# Mutating a nanobody against Darcynin 1

The nanobody studied here covers a helix of Darcynin 1, a protein from Pseudomonadota, along with the loop and strand that follow it. This surface mixes charged side chains with nonpolar ones. Every structure and binding effect described here is computed, not measured.

Target sequence: MITVFVLLKTTTAWLRLPRKERNRIADRVLAEVLSDGKVTLRMFDAEAFTARCTDVAMFQAEDMQSFYYAIERLRDSELITTPYFEIAEIIPTIEDGFKAFEKQTH

Starting nanobody: QVQLQESGGGLVQAGGSLRLSCAASGSDFPIYIMGWYRQAPGKQREFVAISSENGTNYAGSVKGRFTISRDNAKNTVYLQMNSLEPEDTAVYYCNVIKGWRAYWGQGTQVTVSA

Structure prediction before any mutation:
């Protein structure tokens, strides 16, 4: 299990859409992105707190390959190709990695 | 906010069947992706089954034994679990994705005895 934080920025094209249309596009794209069930998603609003991104997408994936397939589906999707969002950063992590390392004695 | 309530868990002997239900409430809009995950004691949460408008997918360990289905009028997803094995013992969680948010139920225990 890995956790990958994807920092996203909205574009003007996204902001000009009615909320109903934004919701429809998001739901359709996420159904494809998450279609294999090996990756789950939580979204966090960041716009009020940083200029680095507007949103943080926390992906929890079984492994790096599962995340790679999900991010490829996202990059091919309407959300990125229009673009409605830009990927500002991708930050892969291991939760409690140092604790696990200490238990393995290396 | 979407709220999820799982039901249908319990204790069953190996070879038996259970049907899990997950009802979504607190939303006036359709839910397009719903799924089931499970977590056994001391193990990480694992994928079981997912249903979207584009079809269904299953974990290899449950393929052919479990069937996901949904009732869109009730915003309810079901998991029919047949030919249960002791290795299927876990807390089963419903998951839905709506409006950029993942929602999780509190879980329902499934215990399969030899």
């Amino acid at each position: 299990m890995i956790t990958v934080f994807v920092l996203l920025k909205t574009t003007t094209a996204w902001l000009r859409l009615p909320r109903k249309e934004r919701n429809r596009i998001a739901d359709r794209v996420l159904a494809e992105v998450l279609s294999d069930g090996k990756v789950t998603l939580r979204m966090f609003d960041a716009e009020a707190f940083t200029a680095r991104c507007t949103d943080v997408a926390m992906f929890q994936a079984e492994d790096m390959q599962s995340f790679y397939y999900a991010i490829e589906r996202l990059r091919d999707s309407e959300l990125i190709t229009t673009p409605y969002f830009e990927i500002a950063e991708i930050i892969p992590t291991i939760e409690d990695g140092f604790k696990a390392f200490e238990k393995q004695t290396h | 906010q979407v709220q999820l309530q799982e039901s249908g868990g319990g204790l069953v002997q190996a070879g038996g069947s259970l049907r899990l239900s997950c009802a979504a409430s607190g939303s006036d809009f359709p839910i397009y992706i719903m799924g089931w995950y499970r977590q056994a004691p001391g193990k990480q949460r694992e994928f079981v089954a997912i249903s979207s408008e584009n079809g269904t997918n299953y974990a290899g360990s449950v393929k052919g034994r479990f069937t996901i289905s949904r009732d869109n009028a009730k915003n309810t997803v079901y998991l029919q679990m047949n030919s249960l094995e002791p290795e299927d013992t876990a807390v089963y969680y419903c998951n839905v994705i709506k409006g950029w948010r993942a929602y999780w139920g509190q879980g329902t225990q499934v215990t399969v005895s030899a």

Residues are numbered sequentially along each chain, not by an antibody scheme. At the start, the binder's Y32 (CDR1), K98 and G99 (CDR3) gather around target D27, while its I33 and I97 cover target L30, A31 and L34. Binder W100 sits in a hydrophobic patch, and binder Y37, F47, I50 and N57 meet the target loop at D36 and G37. Each variant is made from, and compared with, the working design, meaning the best so far.

1. There is reason to expect that I50→L + N57→T makes binding neither stronger nor weaker. In CDR2, I50 rests on target G37, and N57 hydrogen-bonds to the backbone of target D36. The variant docks differently, with L50 against target D27 and R28 and T57 against that same arginine. Similar outcomes can thus conceal different interfaces. The starting nanobody remains the working design.

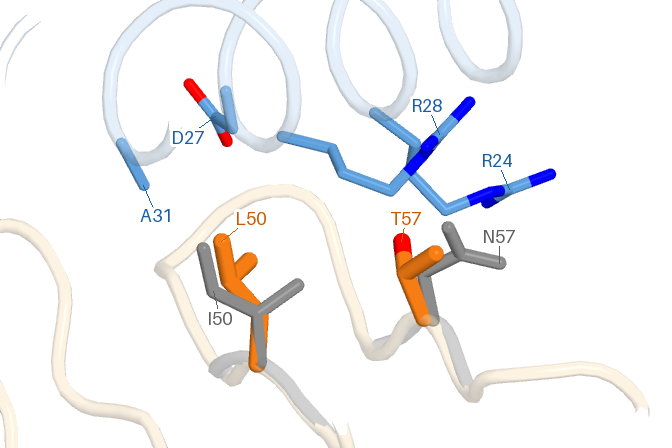
I50→L + N57→T near target R24, D27, R28 and A31, with the old binder overlaid on the new pose, old side chains gray, new ones orange and target residues blue. In every panel, a dashed line is a polar contact in that particular model; the text counts only contacts that most of the models share.

2. The N57→K + W100→L variant is predicted to bind less tightly than the working design and is set aside. It replaces the asparagine bonded to target D36 and shrinks the CDR3 side chain that lies against target W14, A26, L30, M43, L79 and F85. No reliable bound arrangement emerges, so the new contacts are unknown, and either mutation could be responsible.

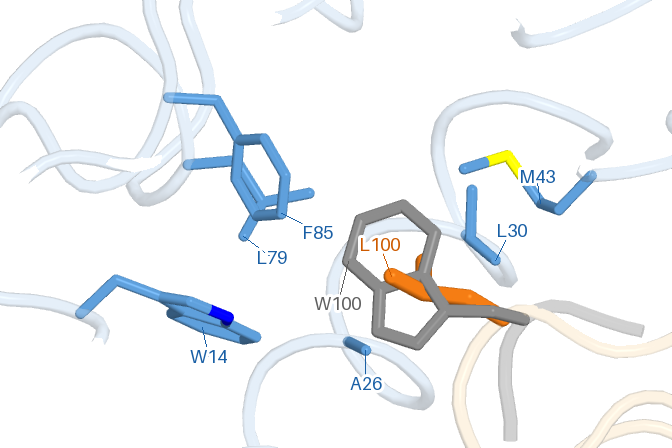
W100→L among target W14, A26, L30, M43, L79 and F85.

3. The predicted affinity of N57→Y + R101→N comes out behind that of the working design, and both mutations are dropped. R101 in CDR3 has no lasting contact to lose, whereas N57 holds target D36. A bulky ring may suit that loop less well than a small amide, but the variant cannot be placed with enough confidence to check.

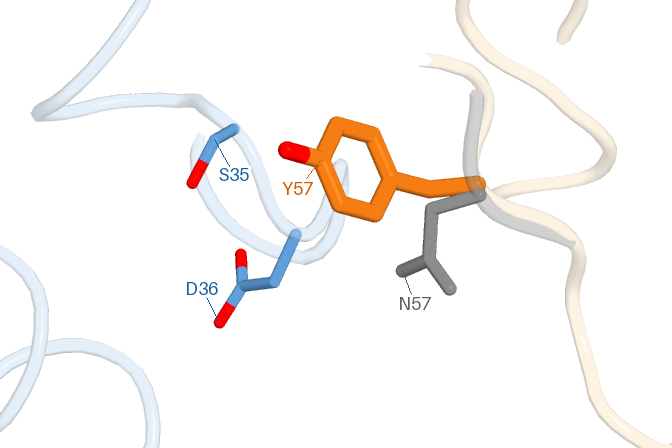
N57→Y beside target S35 and D36, with the variant overlaid on the earlier pose.

4. Carrying Y32→Q + I33→Y + E53→D, the binder is expected to attach about as firmly as before. Q32 stays against target D27 and adds a hydrogen bond to the backbone of target R28. Y33 covers target A31 and L34 as isoleucine does, and neither acid at CDR2 position 53 makes steady contact. Binder I50 leaves target G37, perhaps offsetting the new bond. The working design stands.

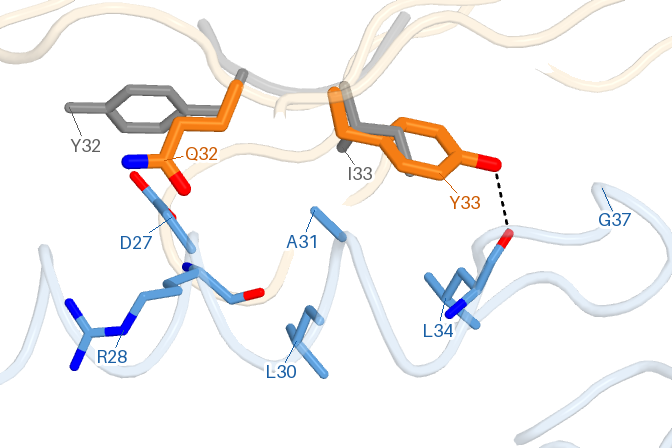
I33→Y + Y32→Q with target D27, R28, A31 and L34.

5. N54→Y + G99→A leaves the nanobody a far stronger binder in the model. In CDR2, N54 only grazes target E32, whereas tyrosine lies against both A31 and E32. A99 keeps the backbone hydrogen bond to target D27, and binder I50 gains contact with target D36. The ring may add useful packing and alanine may stiffen CDR3, but their contributions cannot be separated. This becomes the working design.

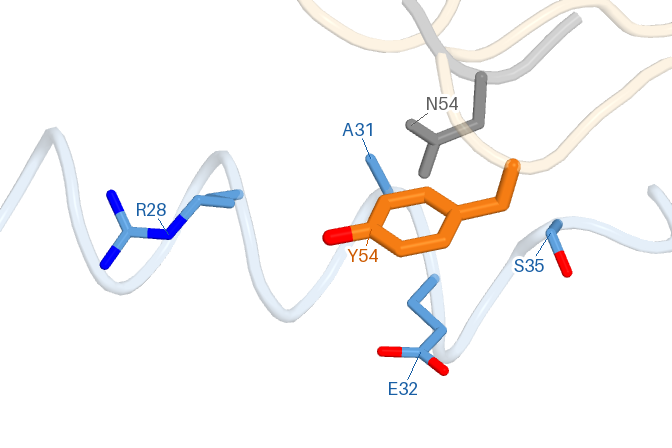
N54→Y beside target R28, A31, E32 and S35.

6. The I33→F + N57→K + W100→I combination sharply reduces predicted affinity and is discarded. It enlarges the side chain on target A31 and L34, removes the amide bonded to target D36, and puts a smaller, branched residue at the hydrophobic patch. With no dependable model of the complex, contacts cannot show which change matters most.

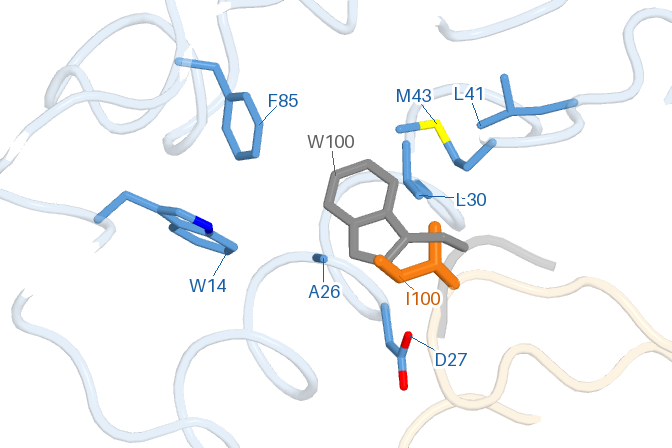
W100→I among target W14, A26, L30, M43 and F85.

7. There is reason to expect that Y54→G + K98→M makes binding much weaker. Glycine gives up the packing on target A31 and E32, while uncharged methionine loses the salt bridge to target D27 and only brushes it. Binder F29 also leaves target R24 and D27, and I33 leaves target L34, although F47 gains target D36. The cost may come from these losses together. Neither mutation is kept.

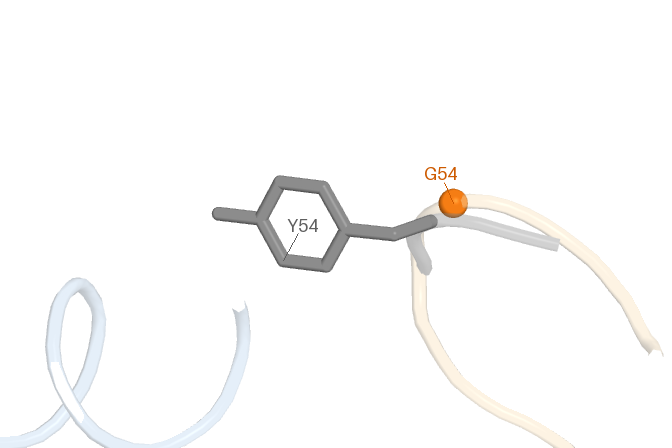
Y54→G with the old binder overlaid on the new pose and no target residue close enough to draw.

8. The Y32→S + Y54→G + I97→M variant is predicted to bind about as tightly as the working design, which stays in place. S32 gives up tyrosine's packing on target D27 and R28, G54 has no steady partner, and M97 only skims target L30 and L34. Binder F29 loses its helix contacts, while I33 gains target L30 and K98 settles against target D27. The contacts do not readily explain the tie, but Y54 is evidently dispensable in some settings.

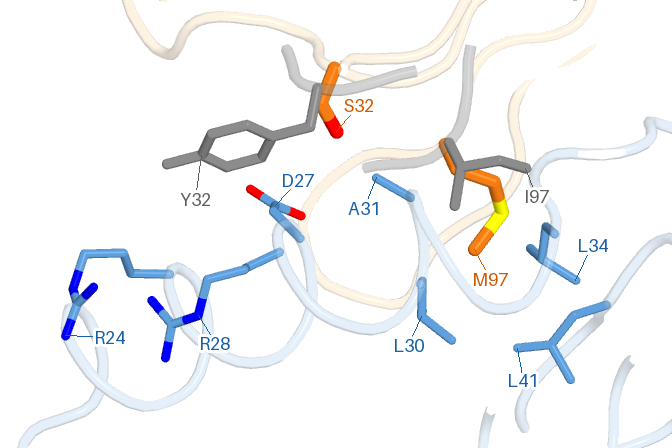
Y32→S + I97→M with target D27, R28, L30, A31, L34 and L41.

9. The computed affinity of F29→H + Y54→D falls far behind that of the working design. In CDR1, F29 lies across target N23, R24 and D27, but histidine finds no steady contact. D54 trades tyrosine's packing for a salt bridge to target R28, and the binder docks differently. A new charge pair need not pay for a rearranged interface. The variant is dropped.

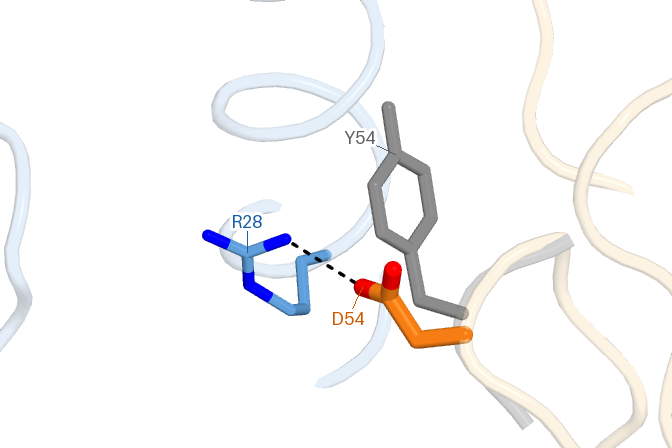
Y54→D and target R28, with the old binder overlaid on the new pose.

10. Carrying Y32→V + S52→G + Y54→W, the binder is expected to attach much less firmly. Both tyrosines lie on the target helix, while S52 in CDR2 lightly touches target A31 and S35. Valine may be too short, tryptophan too large or glycine too flexible, but the variant's placement is too uncertain to decide. None is carried forward.

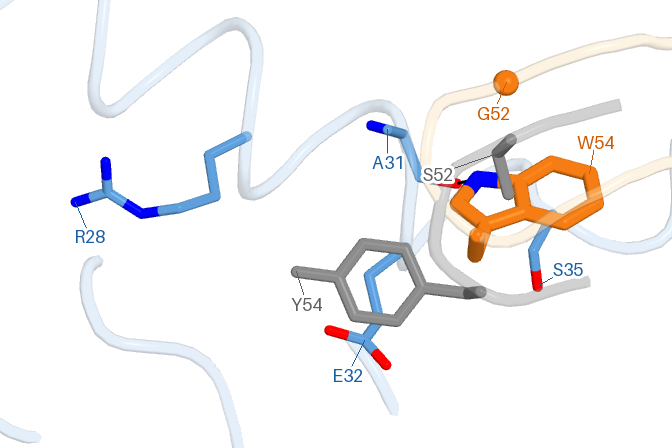
Y54→W + S52→G near target R28, A31, E32 and S35.

11. S52→F + I97→E + A99→Y leaves a far weaker predicted binder, which is not retained. Glutamate puts a charge where I97 meets target L30 and L34, and large rings replace small residues near target A31 and D27. Burying a charge and crowding the helix are both plausible costs, though no trustworthy complex is available to support either.

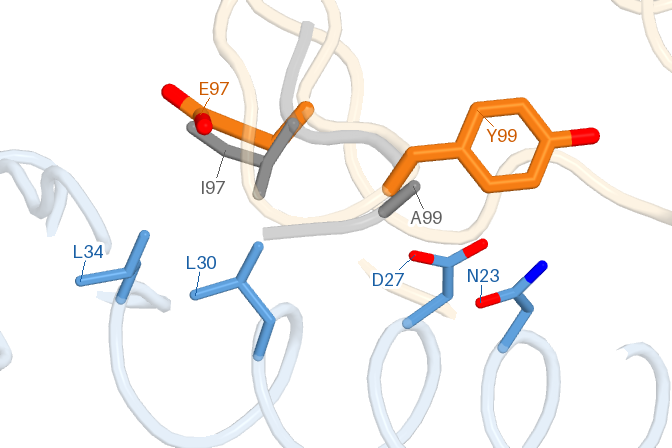
I97→E + A99→Y with target N23, D27, L30 and L34.

12. The Y32→A + S52→T + N57→Q combination reduces predicted affinity. T52 gains packing on target A31, but A32 scarcely reaches the helix that tyrosine covers. Q57 still touches target D36 without the backbone hydrogen bond, suggesting that the amide's reach matters. Binder F29 loses target N23 and D27, and I33 exchanges target L34 for L30. The working design is unchanged.

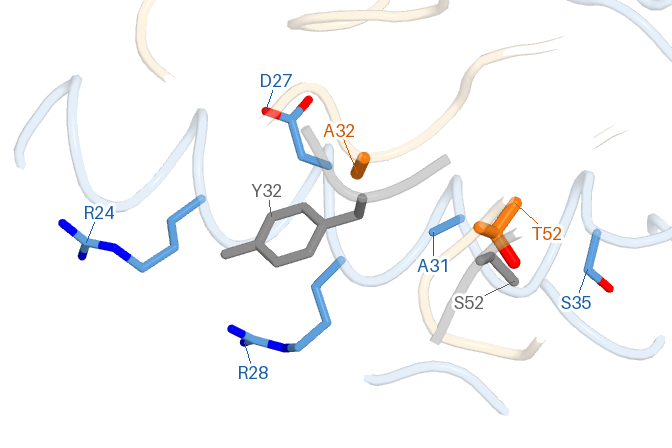
Y32→A + S52→T with target D27, R28, A31 and S35.

13. There is reason to expect that Y54→N + K98→P + A102→S makes binding much weaker. N54 hydrogen-bonds to target E32, and S102 in CDR3 turns a glancing contact with target L41 into a bond to its backbone, while also touching target R42. However, P98 loses the salt bridge to target D27, and binder F29 and Y32 lose some helix contacts. Proline's constrained backbone may distort CDR3. The variant is set aside.

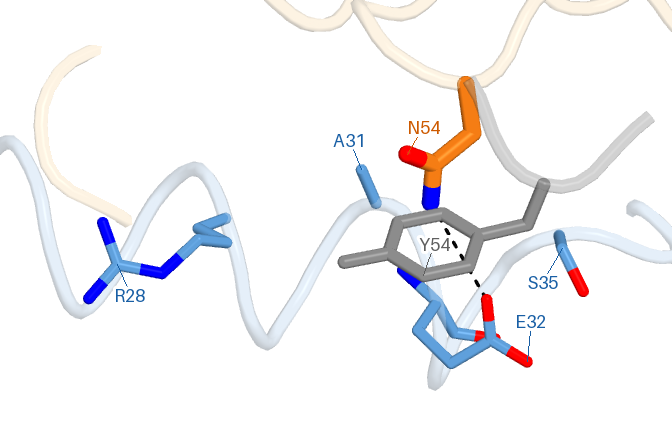
Y54→N beside target R28, A31, E32 and S35.

14. The Y54→N + K98→H + W100→R variant is predicted to bind more tightly and becomes the working design. N54 and H98 only graze target E32 and D27, giving up the ring's packing and the salt bridge. R100 leaves most of tryptophan's hydrophobic patch but stays against target A26, hydrogen-bonds to target N23 and bonds through its own backbone to target D27. Binder F47 gains target D36 as I97 loses target L30. The new polar contacts may outweigh the losses, although no mutation is tested alone.

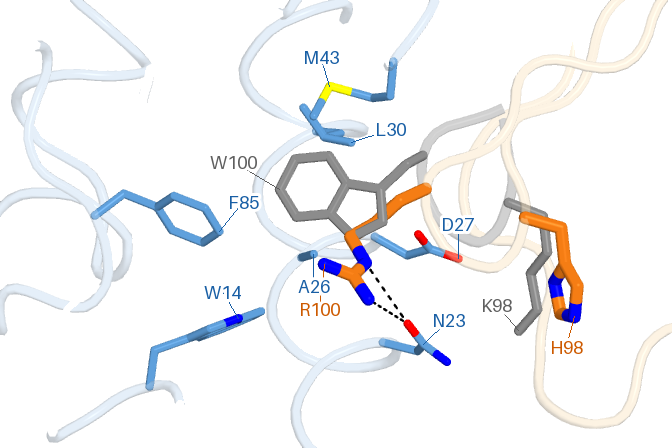
W100→R + K98→H with target W14, N23, A26, D27 and L30.

15. The predicted affinity of Y32→R + A99→G comes out far behind that of the new working design. R32 only brushes target D27 and L30, replacing tyrosine's packing on D27 and R28. G99 loses alanine's contact with target N23 and its backbone bond to target D27, and the binder docks differently. Glycine makes that bond in the starting design, so any harm from its flexibility probably depends on its neighbors. Both mutations are dropped.

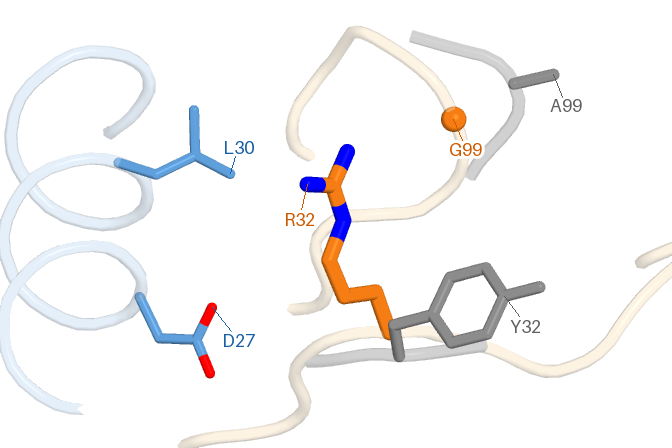
Y32→R + A99→G near target D27 and L30, with the old binder overlaid on the new pose.

16. Carrying I50→R + N54→D + A102→F, the binder is expected to attach much less firmly. Position 50 moves from target D36 and G37 to A31, D54 grazes target R28 instead of E32, and F102 lies on target L30 and L34. The binder shifts, gaining a salt bridge from its E53 to target R24 but losing the helix contacts of F29. The larger side chains may push it out of register. The variant is not kept.

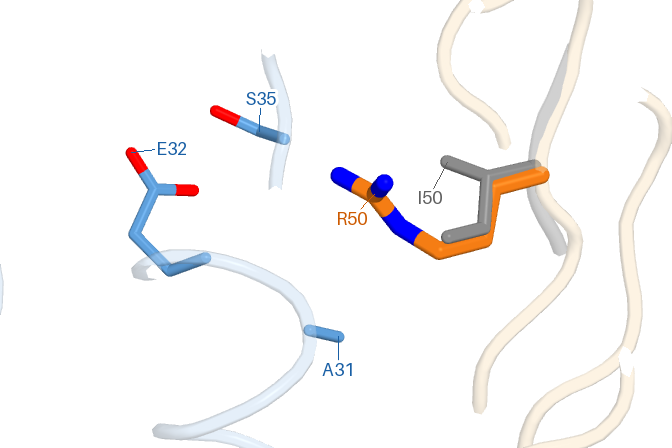
I50→R near target A31, E32 and S35, with the old binder overlaid on the new pose.

The best design overall is variant 14, which has a confidently modelled interface and is predicted to bind far better than the start. It differs from the start by K98→H + G99→A + W100→R, since position 54 has returned to asparagine.

Final nanobody: QVQLQESGGGLVQAGGSLRLSCAASGSDFPIYIMGWYRQAPGKQREFVAISSENGTNYAGSVKGRFTISRDNAKNTVYLQMNSLEPEDTAVYYCNVIHARRAYWGQGTQVTVSA

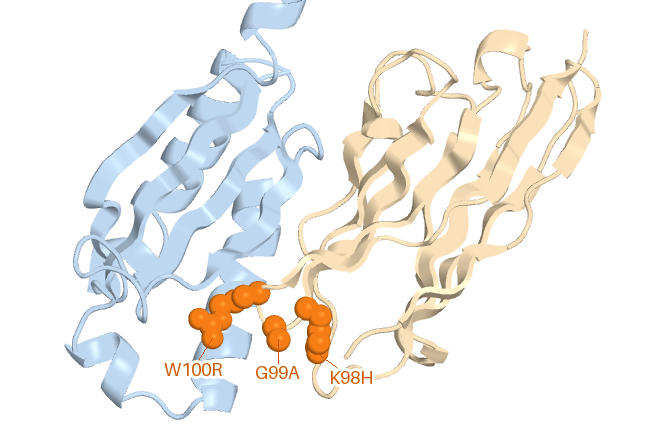
The final complex, with the target pale blue, the binder pale orange and the side chains from K98→H + G99→A + W100→R as orange spheres.

The predictions favor a binder that holds both the target helix and the loop after it. Around target N23, A26 and D27, they favor a small alanine at binder position 99 and arginine at 100, with both backbones bonding to D27. In that setting, neither a salt bridge from position 98 nor a ring at 54 or 100 is required. Aromatic F29 and Y32 cover the polar stretch of the helix, and nonpolar I33 and I97 suit target A31 and L34. At target D36, G37 and T40, the favored binder keeps framework Y37, F47 and W104, together with I50 and the short, hydrogen-bonding amide of N57.

The predictions disfavor combinations that lengthen binder residue 57, put a charge at 50 or 97, or place methionine or proline at 98, tyrosine at 99, or leucine or isoleucine at 100. Each of these appears only alongside other mutations, so they are cautions rather than isolated effects. Above all, the predictions favor preserving the overall fit, since a new hydrogen bond or salt bridge often fails to make up for packing lost elsewhere.